# Antibody Fv design against nitrogen regulatory protein P-II

Target, bacterial nitrogen regulatory protein P-II: MNEIKLHPLKKLEIILQGEHREFATDLLDRAGVKGYTIIGNLSGKGAHGMYEGHLMFNEDDVLIMIIAAVPPSLFDSLLEGFLPFFEAHSGVILVSDIQVGRLVKFMG

Starting Fv, with heavy chain (HC) and light chain (LC) each numbered sequentially: VH: QVQLVQSGAEVKKPGASVKVSCKASGYTFTESYMHWVRQAPGQGLEWMGWIYPKDAITNYTQMFQGRVTMTRDTSISTAYMEVSRLRSDDTAVYYCARDPYDRRTGEYTFVWGKGTTVTVSS VL: QSALTQPPSASGSPGQSVTISCTGTSSDIGGYGAVSWYQQHPGKAPKLMIYEVSERASGVPDRFSGSKSGNTASLTVSGLQAEDEADYYCSSWTPNGYLVFGGGTKLTVL

Co-folded model of the target and the binder:
Amino acid sequence: MNEIKLHPLKKLEIILQGEHREFATDLLDRAGVKGYTIIGNLSGKGAHGMYEGHLMFNEDDVLIMIIAAVPPSLFDSLLEGFLPFFEAHSGVILVSDIQVGRLVKFMG
Amino acid sequence: QVQLVQSGAEVKKPGASVKVSCKASGYTFTESYMHWVRQAPGQGLEWMGWIYPKDAITNYTQMFQGRVTMTRDTSISTAYMEVSRLRSDDTAVYYCARDPYDRRTGEYTFVWGKGTTVTVSS
Amino acid sequence: QSALTQPPSASGSPGQSVTISCTGTSSDIGGYGAVSWYQQHPGKAPKLMIYEVSERASGVPDRFSGSKSGNTASLTVSGLQAEDEADYYCSSWTPNGYLVFGGGTKLTVL
């Protein structure tokens, strides 16, 4: 009988401006992260004021969130890879421990 | 065709600095990493760091932190690498290399400049 | 010392096959598929041969092939020809945004 197995991973929610999308996705790709999801048109509030996303045509000017589930063994190194970016630009990585029922796409 | 043209050979004394240029053509300069890699005589390739020219984000190997600076001028599609406080063991050929961020096209290339020889002698 | 380990030399006769190994860790080669191979003839800049473990760069003959198993990547050169005599380097991207090279292998065609 087929059952969904749950596998412990780290979830990264990487929030940054859309103009930096290719840098972030390339870093994930080169690290061997097999999949991620991008959510656009975000609105929110940061320490420096409100951010507003809409159904607009210039995605470079809006916040996006990149969601990736990564093996714990990659986690510390991935954070280190993003350090130079966050020293130069606004953004945040939200981290949670999760269990994932479809492992092959995210384990690499 | 992607082409990287590097500045000419340099002879320096210990304690000096050297700045090597790498002029790019044949691609959108701001949409690829530029790596700097050196090779001492008779030795292997040693990665020094990269710059991402769109944002001027840099990442240096820990061995070169504090001694290397990578910059660019996007108006002339040129990357620069400077090593300060040169030592004799910095004698090497210094390469720039273009590394496109999109690795999934059939067009992926990793193109090397021809190298710049830097000789540090007392 | 995150350098990848390659044998310093390899050799074969014309027409034979040679495999060059590149051993890293579970954090680089063993953890994902971003392994590249470069060929360097004396006095020349390196040239990309293989990327993404097994993809041949444009213009590279199909007698060059790449693979990996565990923490070890391999470059296989079949049907050896005189022009294959060169130094060969592997590289891997690490999750922290570094590019690391192997020490190089001098391939001799006998």
């Amino acid at each position: 009988m087929n059952e969904i197995k749950l596998h412990p991973l780290k979830k990264l929610e990487i929030i940054l401006q859309g103009e930096h999308r290719e840098f972030a996705t390339d870093l994930l790709d080169r690290a061997g992260v097999k999949g991620y999801t991008i959510i656009g048109n975000l609105s929110g509030k940061g320490a420096h004021g409100m951010y507003e996303g809409h159904l607009m045509f210039n995605e470079d000017d809006v916040l996006i969130m990149i969601i990736a589930a990564v093996p714990p063994s990659l986690f510390d190194s991935l954070l280190e890879g993003f350090l130079p970016f966050f020293e130069a630009h606004s953004g945040v990585i939200l981290v949670s421990d999760i269990q994932v029922g479809r492992l092959v796409k995210f384990m690499g | 065709q992607v082409q990287l043209v590097q500045s000419g050979a340099e002879v320096k004394k210990p304690g000096a600095s050297v700045k090597v240029s790498c002029k790019a053509s044949g691609y959108t300069f701001t949409e690829s990493y530029m790596h700097w890699v050196r090779q001492a005589p008779g030795q292997g390739l040693e990665w020094m760091g990269w710059i991402y020219p769109k944002d001027a984000i840099t990442n240096y190997t820990q061995m070169f932190q504090g001694r290397v600076t990578m910059t660019r001028d996007t108006s002339i599609s040129t990357a620069y690498m400077e090593v300060s406080r040169l030592r004799s063991d910095d004698t090497a050929v210094y390469y720039c290399a273009r590394d496109p961020y999109d690795r999934r096209t059939g067009e992926y290339t990793f193109v090397w400049g021809k190298g710049t020889t830097v000789t540090v002698s007392s | 010392q995150s350098a990848l380990t390659q044998p310093p030399s390899a050799s074969g006769s014309p027409g034979q096959s040679v495999t060059i190994s590149c051993t890293g860790t579970s954090s680089d080669i063993g953890g994902y598929g971003a392994v590249s191979w470069y060929q360097q003839h004396p006095g020349k800049a390196p040239k990309l041969m293989i990327y993404e473990v097994s993809e041949r760069a444009s213009g590279v003959p199909d007698r060059f092939s790449g693979s990996k198993s565990g923490n070890t990547a391999s470059l296989t050169v079949s049907g050896l020809q005189a022009e294959d005599e060169a130094d060969y380097y592997c590289s891997s991207w690490t999750p922290n945004g570094y590019l690391v090279f192997g020490g190089g292998t001098k391939l001799t065609v006998l």

All structures and binding outcomes described here came from computation, and none was measured experimentally.

## Step 1: LC Y98K

LC Y98K, in CDR-L3, improved predicted binding over the starting design and was carried forward. Neither the tyrosine nor the positively charged lysine held a lasting contact with the target, so the contacts did not explain the gain.

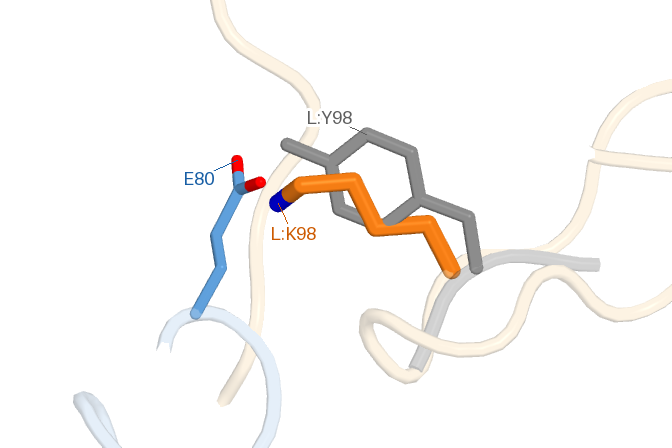
LC Y98K is shown with target Glu80, with the old side chain in gray, the new one in orange and the target in blue. Dashes in these pictures mark polar contacts in a single prediction; only those that persist from model to model count as bonds in the text.

## Step 2: HC R103N

With HC R103N, in CDR-H3, predicted binding was essentially unchanged, and the edit was not kept. HC Arg103 had placed its positive charge near that of target Arg30, whereas the neutral asparagine made no consistent contact. Removing this apparent repulsion brought no net benefit.

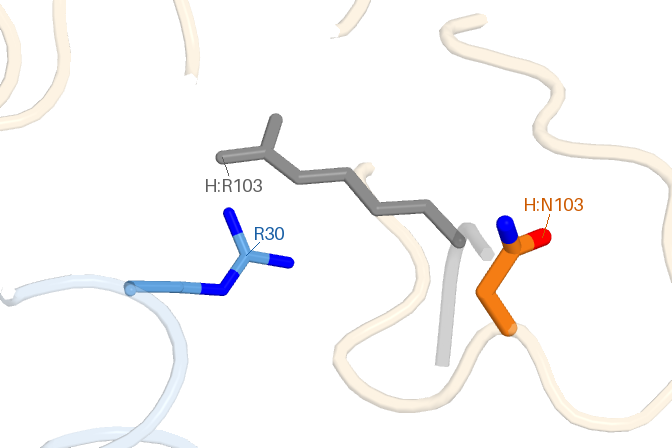
HC R103N is shown with target Arg30.

## Step 3: HC Y33N and HC D99E

Combining HC Y33N in CDR-H1 with HC D99E in CDR-H3 made predicted binding much weaker, and both were discarded. HC Tyr33 had rested against target Phe23, Asp26 and Arg30 and hydrogen-bonded to Asp26, while HC Asp99 had formed a salt bridge with Arg30. The variant could not be placed reliably on the target. Losing the ring or lengthening the acid could each have disturbed these interactions.

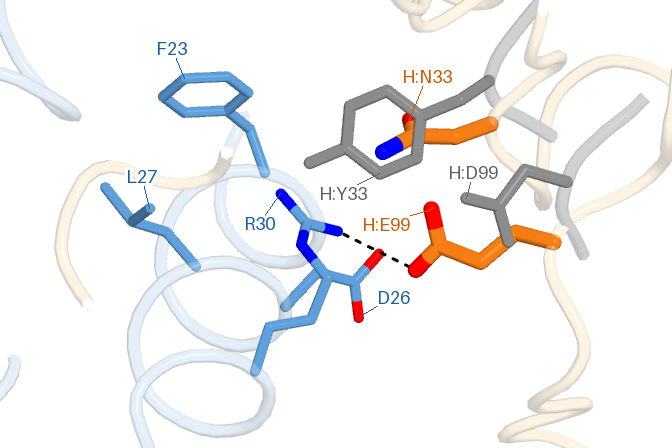
HC Y33N and HC D99E are shown with target Phe23, Asp26, Leu27 and Arg30.

## Step 4: HC R103E and LC Y32H

HC R103E together with LC Y32H, in CDR-L1, reduced predicted binding, and neither was retained. Despite its complementary charge, HC Glu103 formed no stable pair with target Arg30. LC Tyr32 had covered target Ala31, Gly32 and Leu74, but the smaller histidine reached only Gly32. The lost nonpolar contact was a plausible cause, although the edits were not separated.

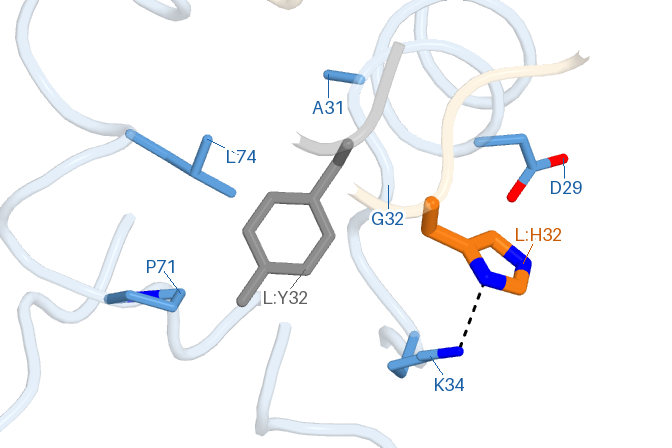
LC Y32H is shown with target Asp29, Ala31, Gly32, Lys34, Pro71 and Leu74.

## Step 5: HC Y33S

HC Y33S was predicted to weaken binding and was dropped. Serine hydrogen-bonded to target Arg30 but gave up the tyrosine's packing and its bond to target Asp26. HC Tyr52 gained contact with target Glu22, while HC Asp55 lost its packing against target His89 and HC Tyr101 its packing against Asp26. The new interactions apparently did not make up for the losses around Phe23 and Asp26.

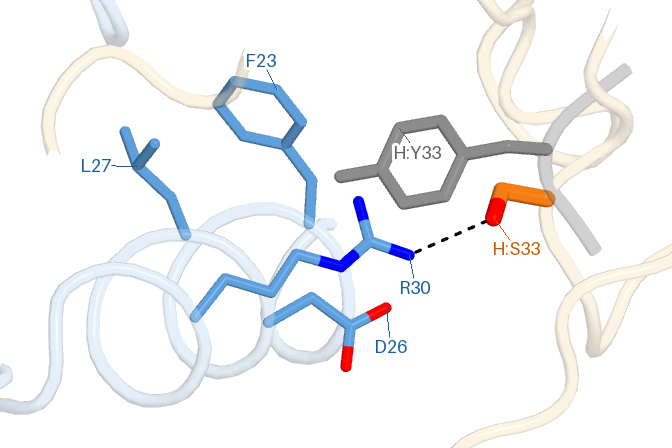
HC Y33S is shown with target Phe23, Asp26, Leu27 and Arg30.

## Step 6: HC R103K

HC R103K left predicted binding at about the level of the best design so far, so arginine stayed. Lysine preserved the charge but no longer sat near target Arg30 or engaged any other target residue consistently. Like the asparagine, it suggested that this side chain contributed little overall.

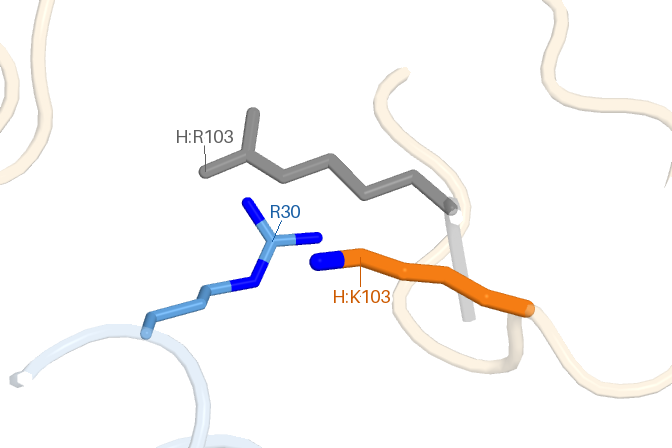
HC R103K is shown with target Arg30.

## Step 7: HC R104T and LC K98E

After HC R104T in CDR-H3 and LC K98E, predicted binding was greatly reduced, and the pair was rejected. Neither original residue had maintained contact with the target, yet the variant had no dependable binding orientation. Both edits made the Fv more negative, which may have suited the target's acidic residues poorly, but no direct contact accounted for the loss.

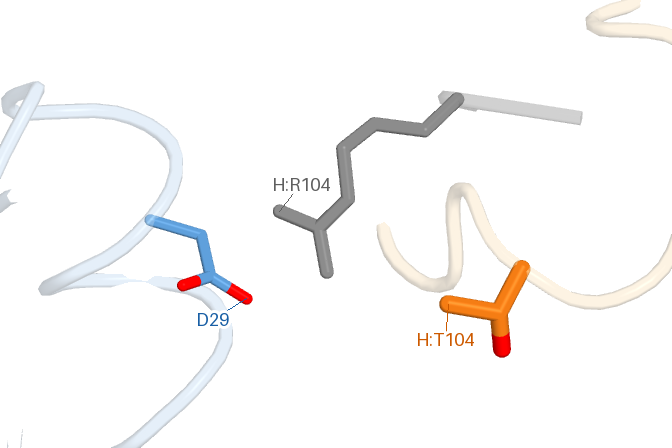
HC R104T is shown near target Asp29, with the variant superimposed on the earlier design's pose.

## Step 8: HC I57D and HC T58I

The CDR-H2 edits HC I57D and HC T58I were predicted to weaken binding severely and were not adopted. HC Ile57 had nestled against target Phe23, Pro84, Phe85 and His89, whereas HC Thr58 had only grazed Pro84. The variant's position on the target was uncertain. Burying a carboxylate in this largely hydrophobic patch would be costly, though an effect of HC T58I could not be excluded.

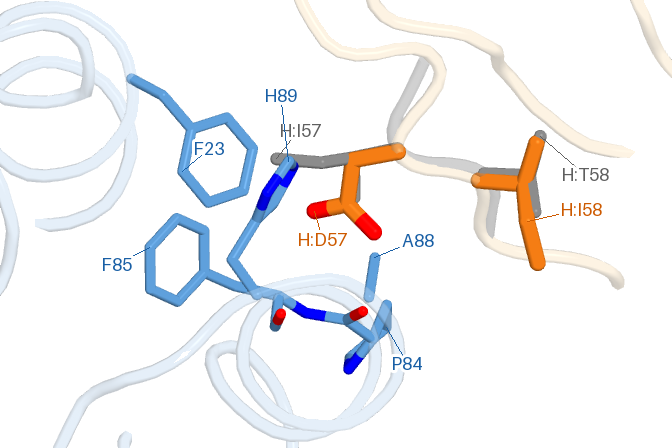
HC I57D and HC T58I are shown with target Phe23, Pro84, Phe85, Ala88 and His89, superimposed on the earlier design's pose.

## Step 9: HC Y101R

HC Y101R, in CDR-H3, gave stronger predicted binding and joined LC Y98K in the best design so far. The tyrosine had lain against target Glu22 and Asp26. Arginine preserved both contacts and added a salt bridge to Glu22. Matching a long, positive side chain to this acidic stretch of helix probably outweighed the loss of the hydrogen bond between HC Asp55 and target His20.

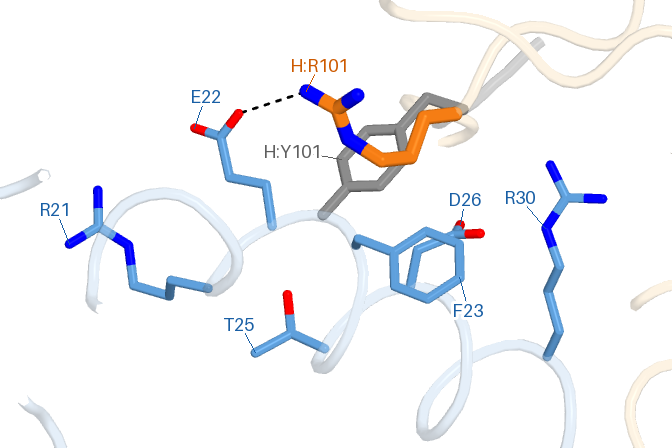
HC Y101R is shown with target Arg21, Glu22, Phe23, Thr25, Asp26 and Arg30.

## Step 10: HC Y33N

Made alone, HC Y33N sharply reduced predicted binding and was discarded. Asparagine only brushed target Asp26 and Arg30, losing the tyrosine's contact with Phe23 and its hydrogen bond to Asp26. HC Pro100 also lost its backbone bond to Arg30, HC Arg101 its packing against target Glu22, and HC Asp55 its bond to target His89.

In exchange, HC Arg101 paired with target Asp29, HC Arg103 met Asp26, and HC Asp55 bonded to target His20. These shifts seemingly failed to replace the central interactions.

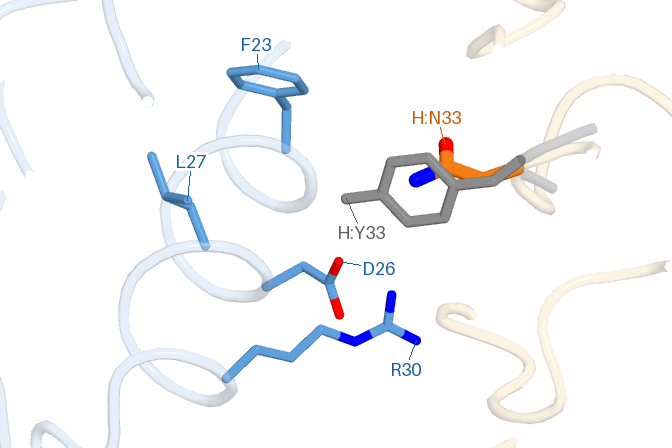
HC Y33N is shown with target Phe23, Asp26, Leu27 and Arg30.

## Step 11: HC Y52N and HC D55N

Predicted binding was far weaker with HC Y52N and HC D55N, both in CDR-H2, and neither was kept. HC Tyr52 had leaned on target Phe23, and HC Asp55 had touched and hydrogen-bonded to target His89. No trustworthy complex emerged. The loss of aromatic contact with Phe23 was a reasonable explanation, but the edits were tested only together.

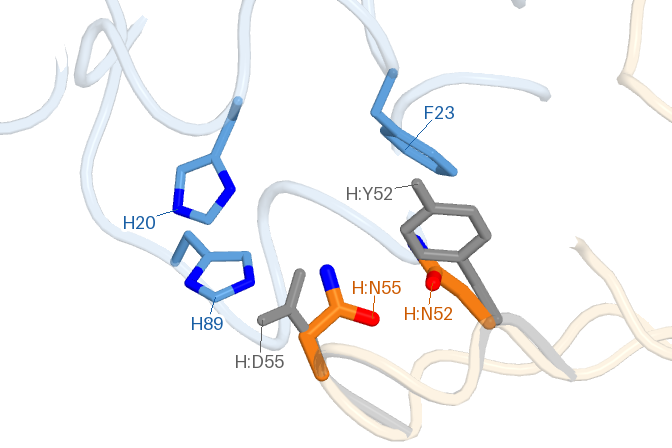
HC Y52N and HC D55N are shown with target His20, Phe23 and His89, superimposed on the earlier design's pose.

## Step 12: HC I57R

HC I57R greatly reduced predicted binding and was rejected. The isoleucine had fitted against target Phe23, Pro84 and Phe85, whereas the arginine variant could not be docked with confidence. A long, charged side chain was probably hard to accommodate on this nonpolar surface.

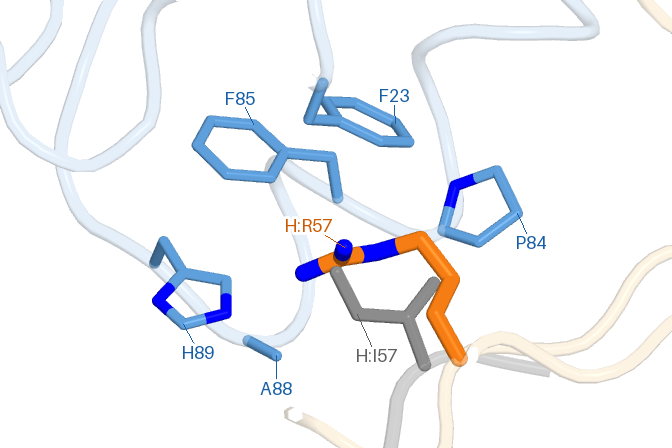
HC I57R is shown with target Phe23, Pro84, Phe85, Ala88 and His89.

## Step 13: HC Y33R

HC Y33R also made predicted binding much weaker, so tyrosine remained. Its contacts with target Phe23, Asp26 and Arg30 gave way to an unresolved binding mode. Although arginine could in principle pair with Asp26, it may have been repelled by Arg30 and poorly suited to Phe23.

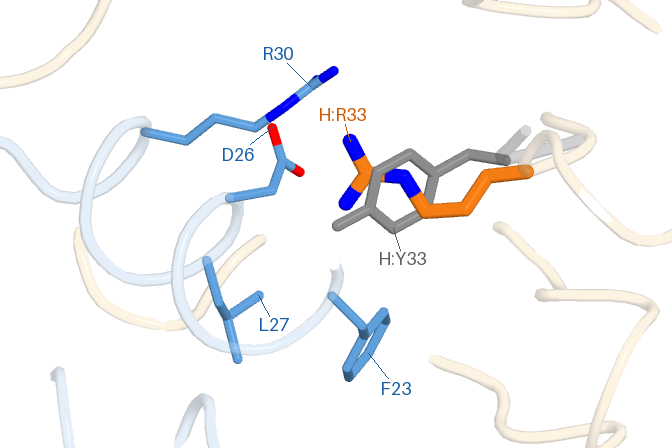
HC Y33R is shown with target Phe23, Asp26, Leu27 and Arg30, superimposed on the earlier design's pose.

## Step 14: HC Y33W

Predicted binding was about the same with HC Y33W, which was not carried forward. Tryptophan lay against target Phe23, Asp26 and Arg30 and preserved the hydrogen bond to Asp26, apparently doing the tyrosine's job. Nearby, HC Lys54 replaced HC Arg101 as the salt-bridge partner of target Glu22, and HC Asp55 moved its hydrogen bond from target His89 to His20.

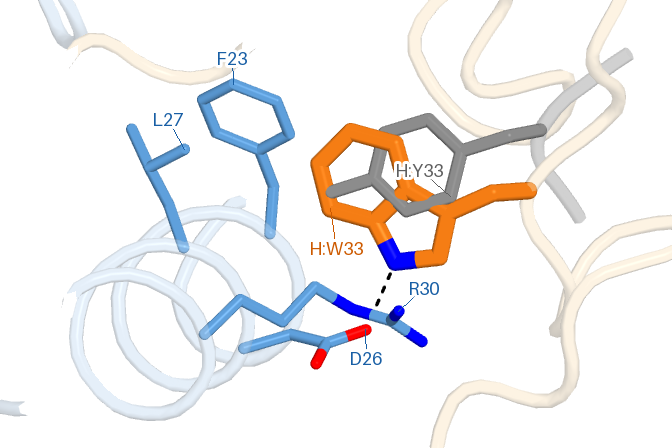
HC Y33W is shown with target Phe23, Asp26, Leu27 and Arg30.

## Step 15: HC D55Y

HC D55Y left predicted binding effectively unchanged, and aspartate was retained. The tyrosine traded a hydrogen bond to target His89 for one to His20 and spread across His20, Phe23 and His89. LC Tyr32 additionally reached target Lys34. The broader contact brought no clear advantage, suggesting that HC position 55 did not require a negative charge.

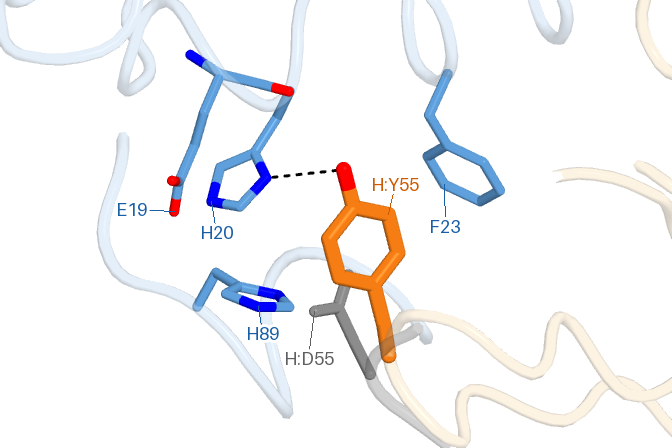
HC D55Y is shown with target Glu19, His20, Phe23 and His89.

## Step 16: HC I57L

The conservative edit HC I57L was predicted to weaken binding and was set aside. Leucine still met target Phe23 and Phe85 but lost Pro84. Because the two side chains differ mainly in where they branch, shape appeared to matter here in addition to hydrophobicity.

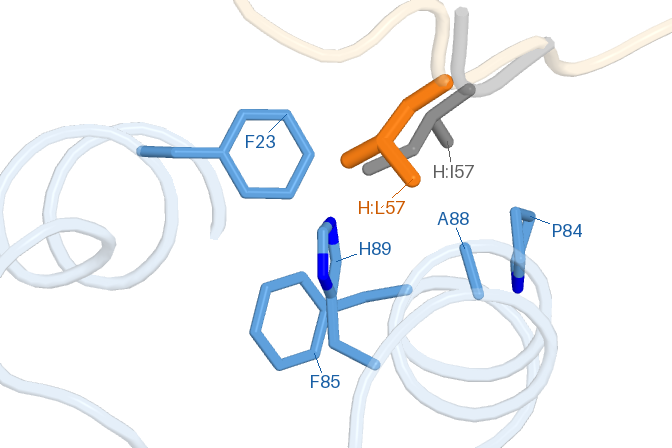
HC I57L is shown with target Phe23, Pro84, Phe85, Ala88 and His89.

## Step 17: HC D99Y and LC Y32D

HC D99Y with LC Y32D caused a large reduction in predicted binding, and both were dropped. HC Asp99 had neutralized target Arg30, and LC Tyr32 had rested against target Asp29 and Gly32. The variant found no reliable placement. Removing the salt bridge and bringing an acid near Asp29 were both plausible causes.

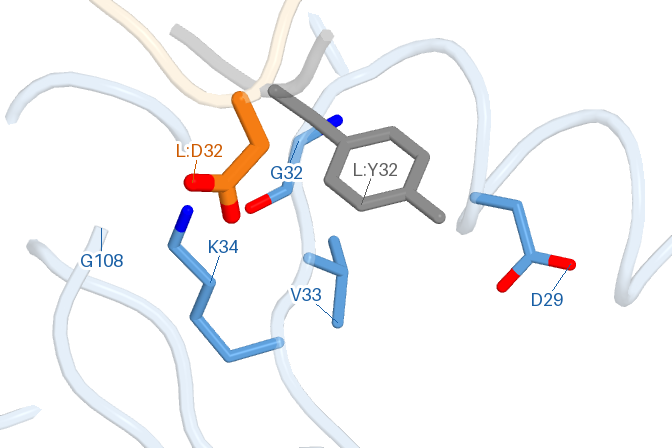
LC Y32D is shown with target Asp29, Gly32, Val33, Lys34 and Gly108, superimposed on the earlier design's pose.

## Step 18: HC Y33P and LC G97A

HC Y33P combined with LC G97A, in CDR-L3, improved predicted binding, and both were kept. Proline made only slight contact with target Asp26 and Arg30, but HC Tyr52 took over the hydrogen bond to Asp26 and settled against Asp26 and Leu27. LC Gly97 had merely skimmed target Gly81, whereas the alanine, with its added methyl group, engaged both Gly81 and Leu27.

HC Asp55 lost a hydrogen bond and packing with target His89, and HC Arg101 lost its salt bridge to target Glu22. The handover at Asp26 and the new cover over Leu27 may explain why this replacement of HC Tyr33 fared better than serine or asparagine, but neither edit could be credited alone.

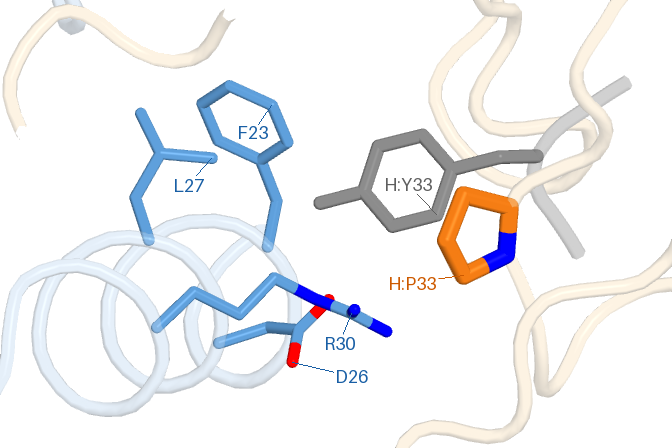
HC Y33P is shown with target Phe23, Asp26, Leu27 and Arg30.

## Final design

The best design overall carried HC Y33P, HC Y101R, LC G97A and LC Y98K. Its predicted binding was much stronger than at the start, and its interface was modelled with confidence.

Final sequence: VH: QVQLVQSGAEVKKPGASVKVSCKASGYTFTESPMHWVRQAPGQGLEWMGWIYPKDAITNYTQMFQGRVTMTRDTSISTAYMEVSRLRSDDTAVYYCARDPRDRRTGEYTFVWGKGTTVTVSS VL: QSALTQPPSASGSPGQSVTISCTGTSSDIGGYGAVSWYQQHPGKAPKLMIYEVSERASGVPDRFSGSKSGNTASLTVSGLQAEDEADYYCSSWTPNAKLVFGGGTKLTVL

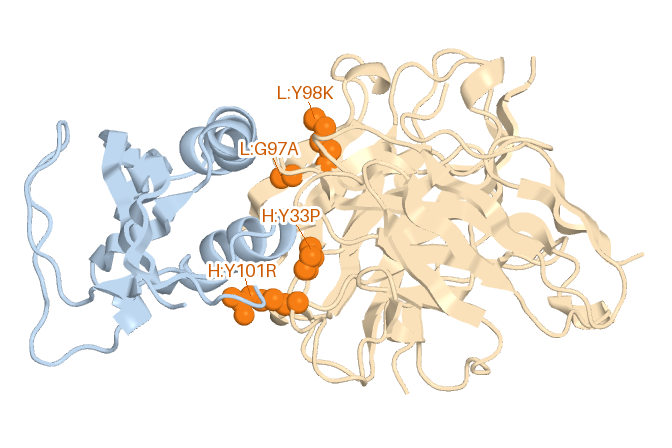
The final complex is shown with the target in pale blue, the Fv in pale orange and side chains differing from the start as orange spheres.

## What the target wants from a binder

The predictions favored nonpolar cover for target Phe23 and its neighbors, supplied by HC Trp50, Tyr52 and Ile57. At HC position 57, isoleucine's fit against target Pro84 and Phe85 was preferred to leucine or arginine. LC Ala97 added a small hydrophobic contact with target Leu27 and Gly81, while LC Pro95 and Asn96 met the helix around target Ser77.

The polar residues of the Phe23 helix called for complementary partners. Target Asp26 favored an aromatic hydrogen-bond donor, either tyrosine or tryptophan at HC position 33, or HC Tyr52 in the final design. Target Arg30 was held by the acidic HC Asp99, the HC Pro100 backbone and the LC Trp93 ring. Target Glu22 suited positive side chains, with HC Arg101 bonding to its backbone and HC Lys54 forming the final salt bridge. Lysine was favored over tyrosine at LC position 98 for reasons the contacts did not reveal, and HC positions 55 and 103 tolerated some substitutions without benefit.

The predictions argued against charge at HC position 57 and against serine, asparagine or arginine at HC position 33. Less certainly, because the evidence came from paired edits, they discouraged replacing HC Tyr52, HC Asp99 or LC Tyr32, or stripping positive charge from HC position 104 and LC position 98.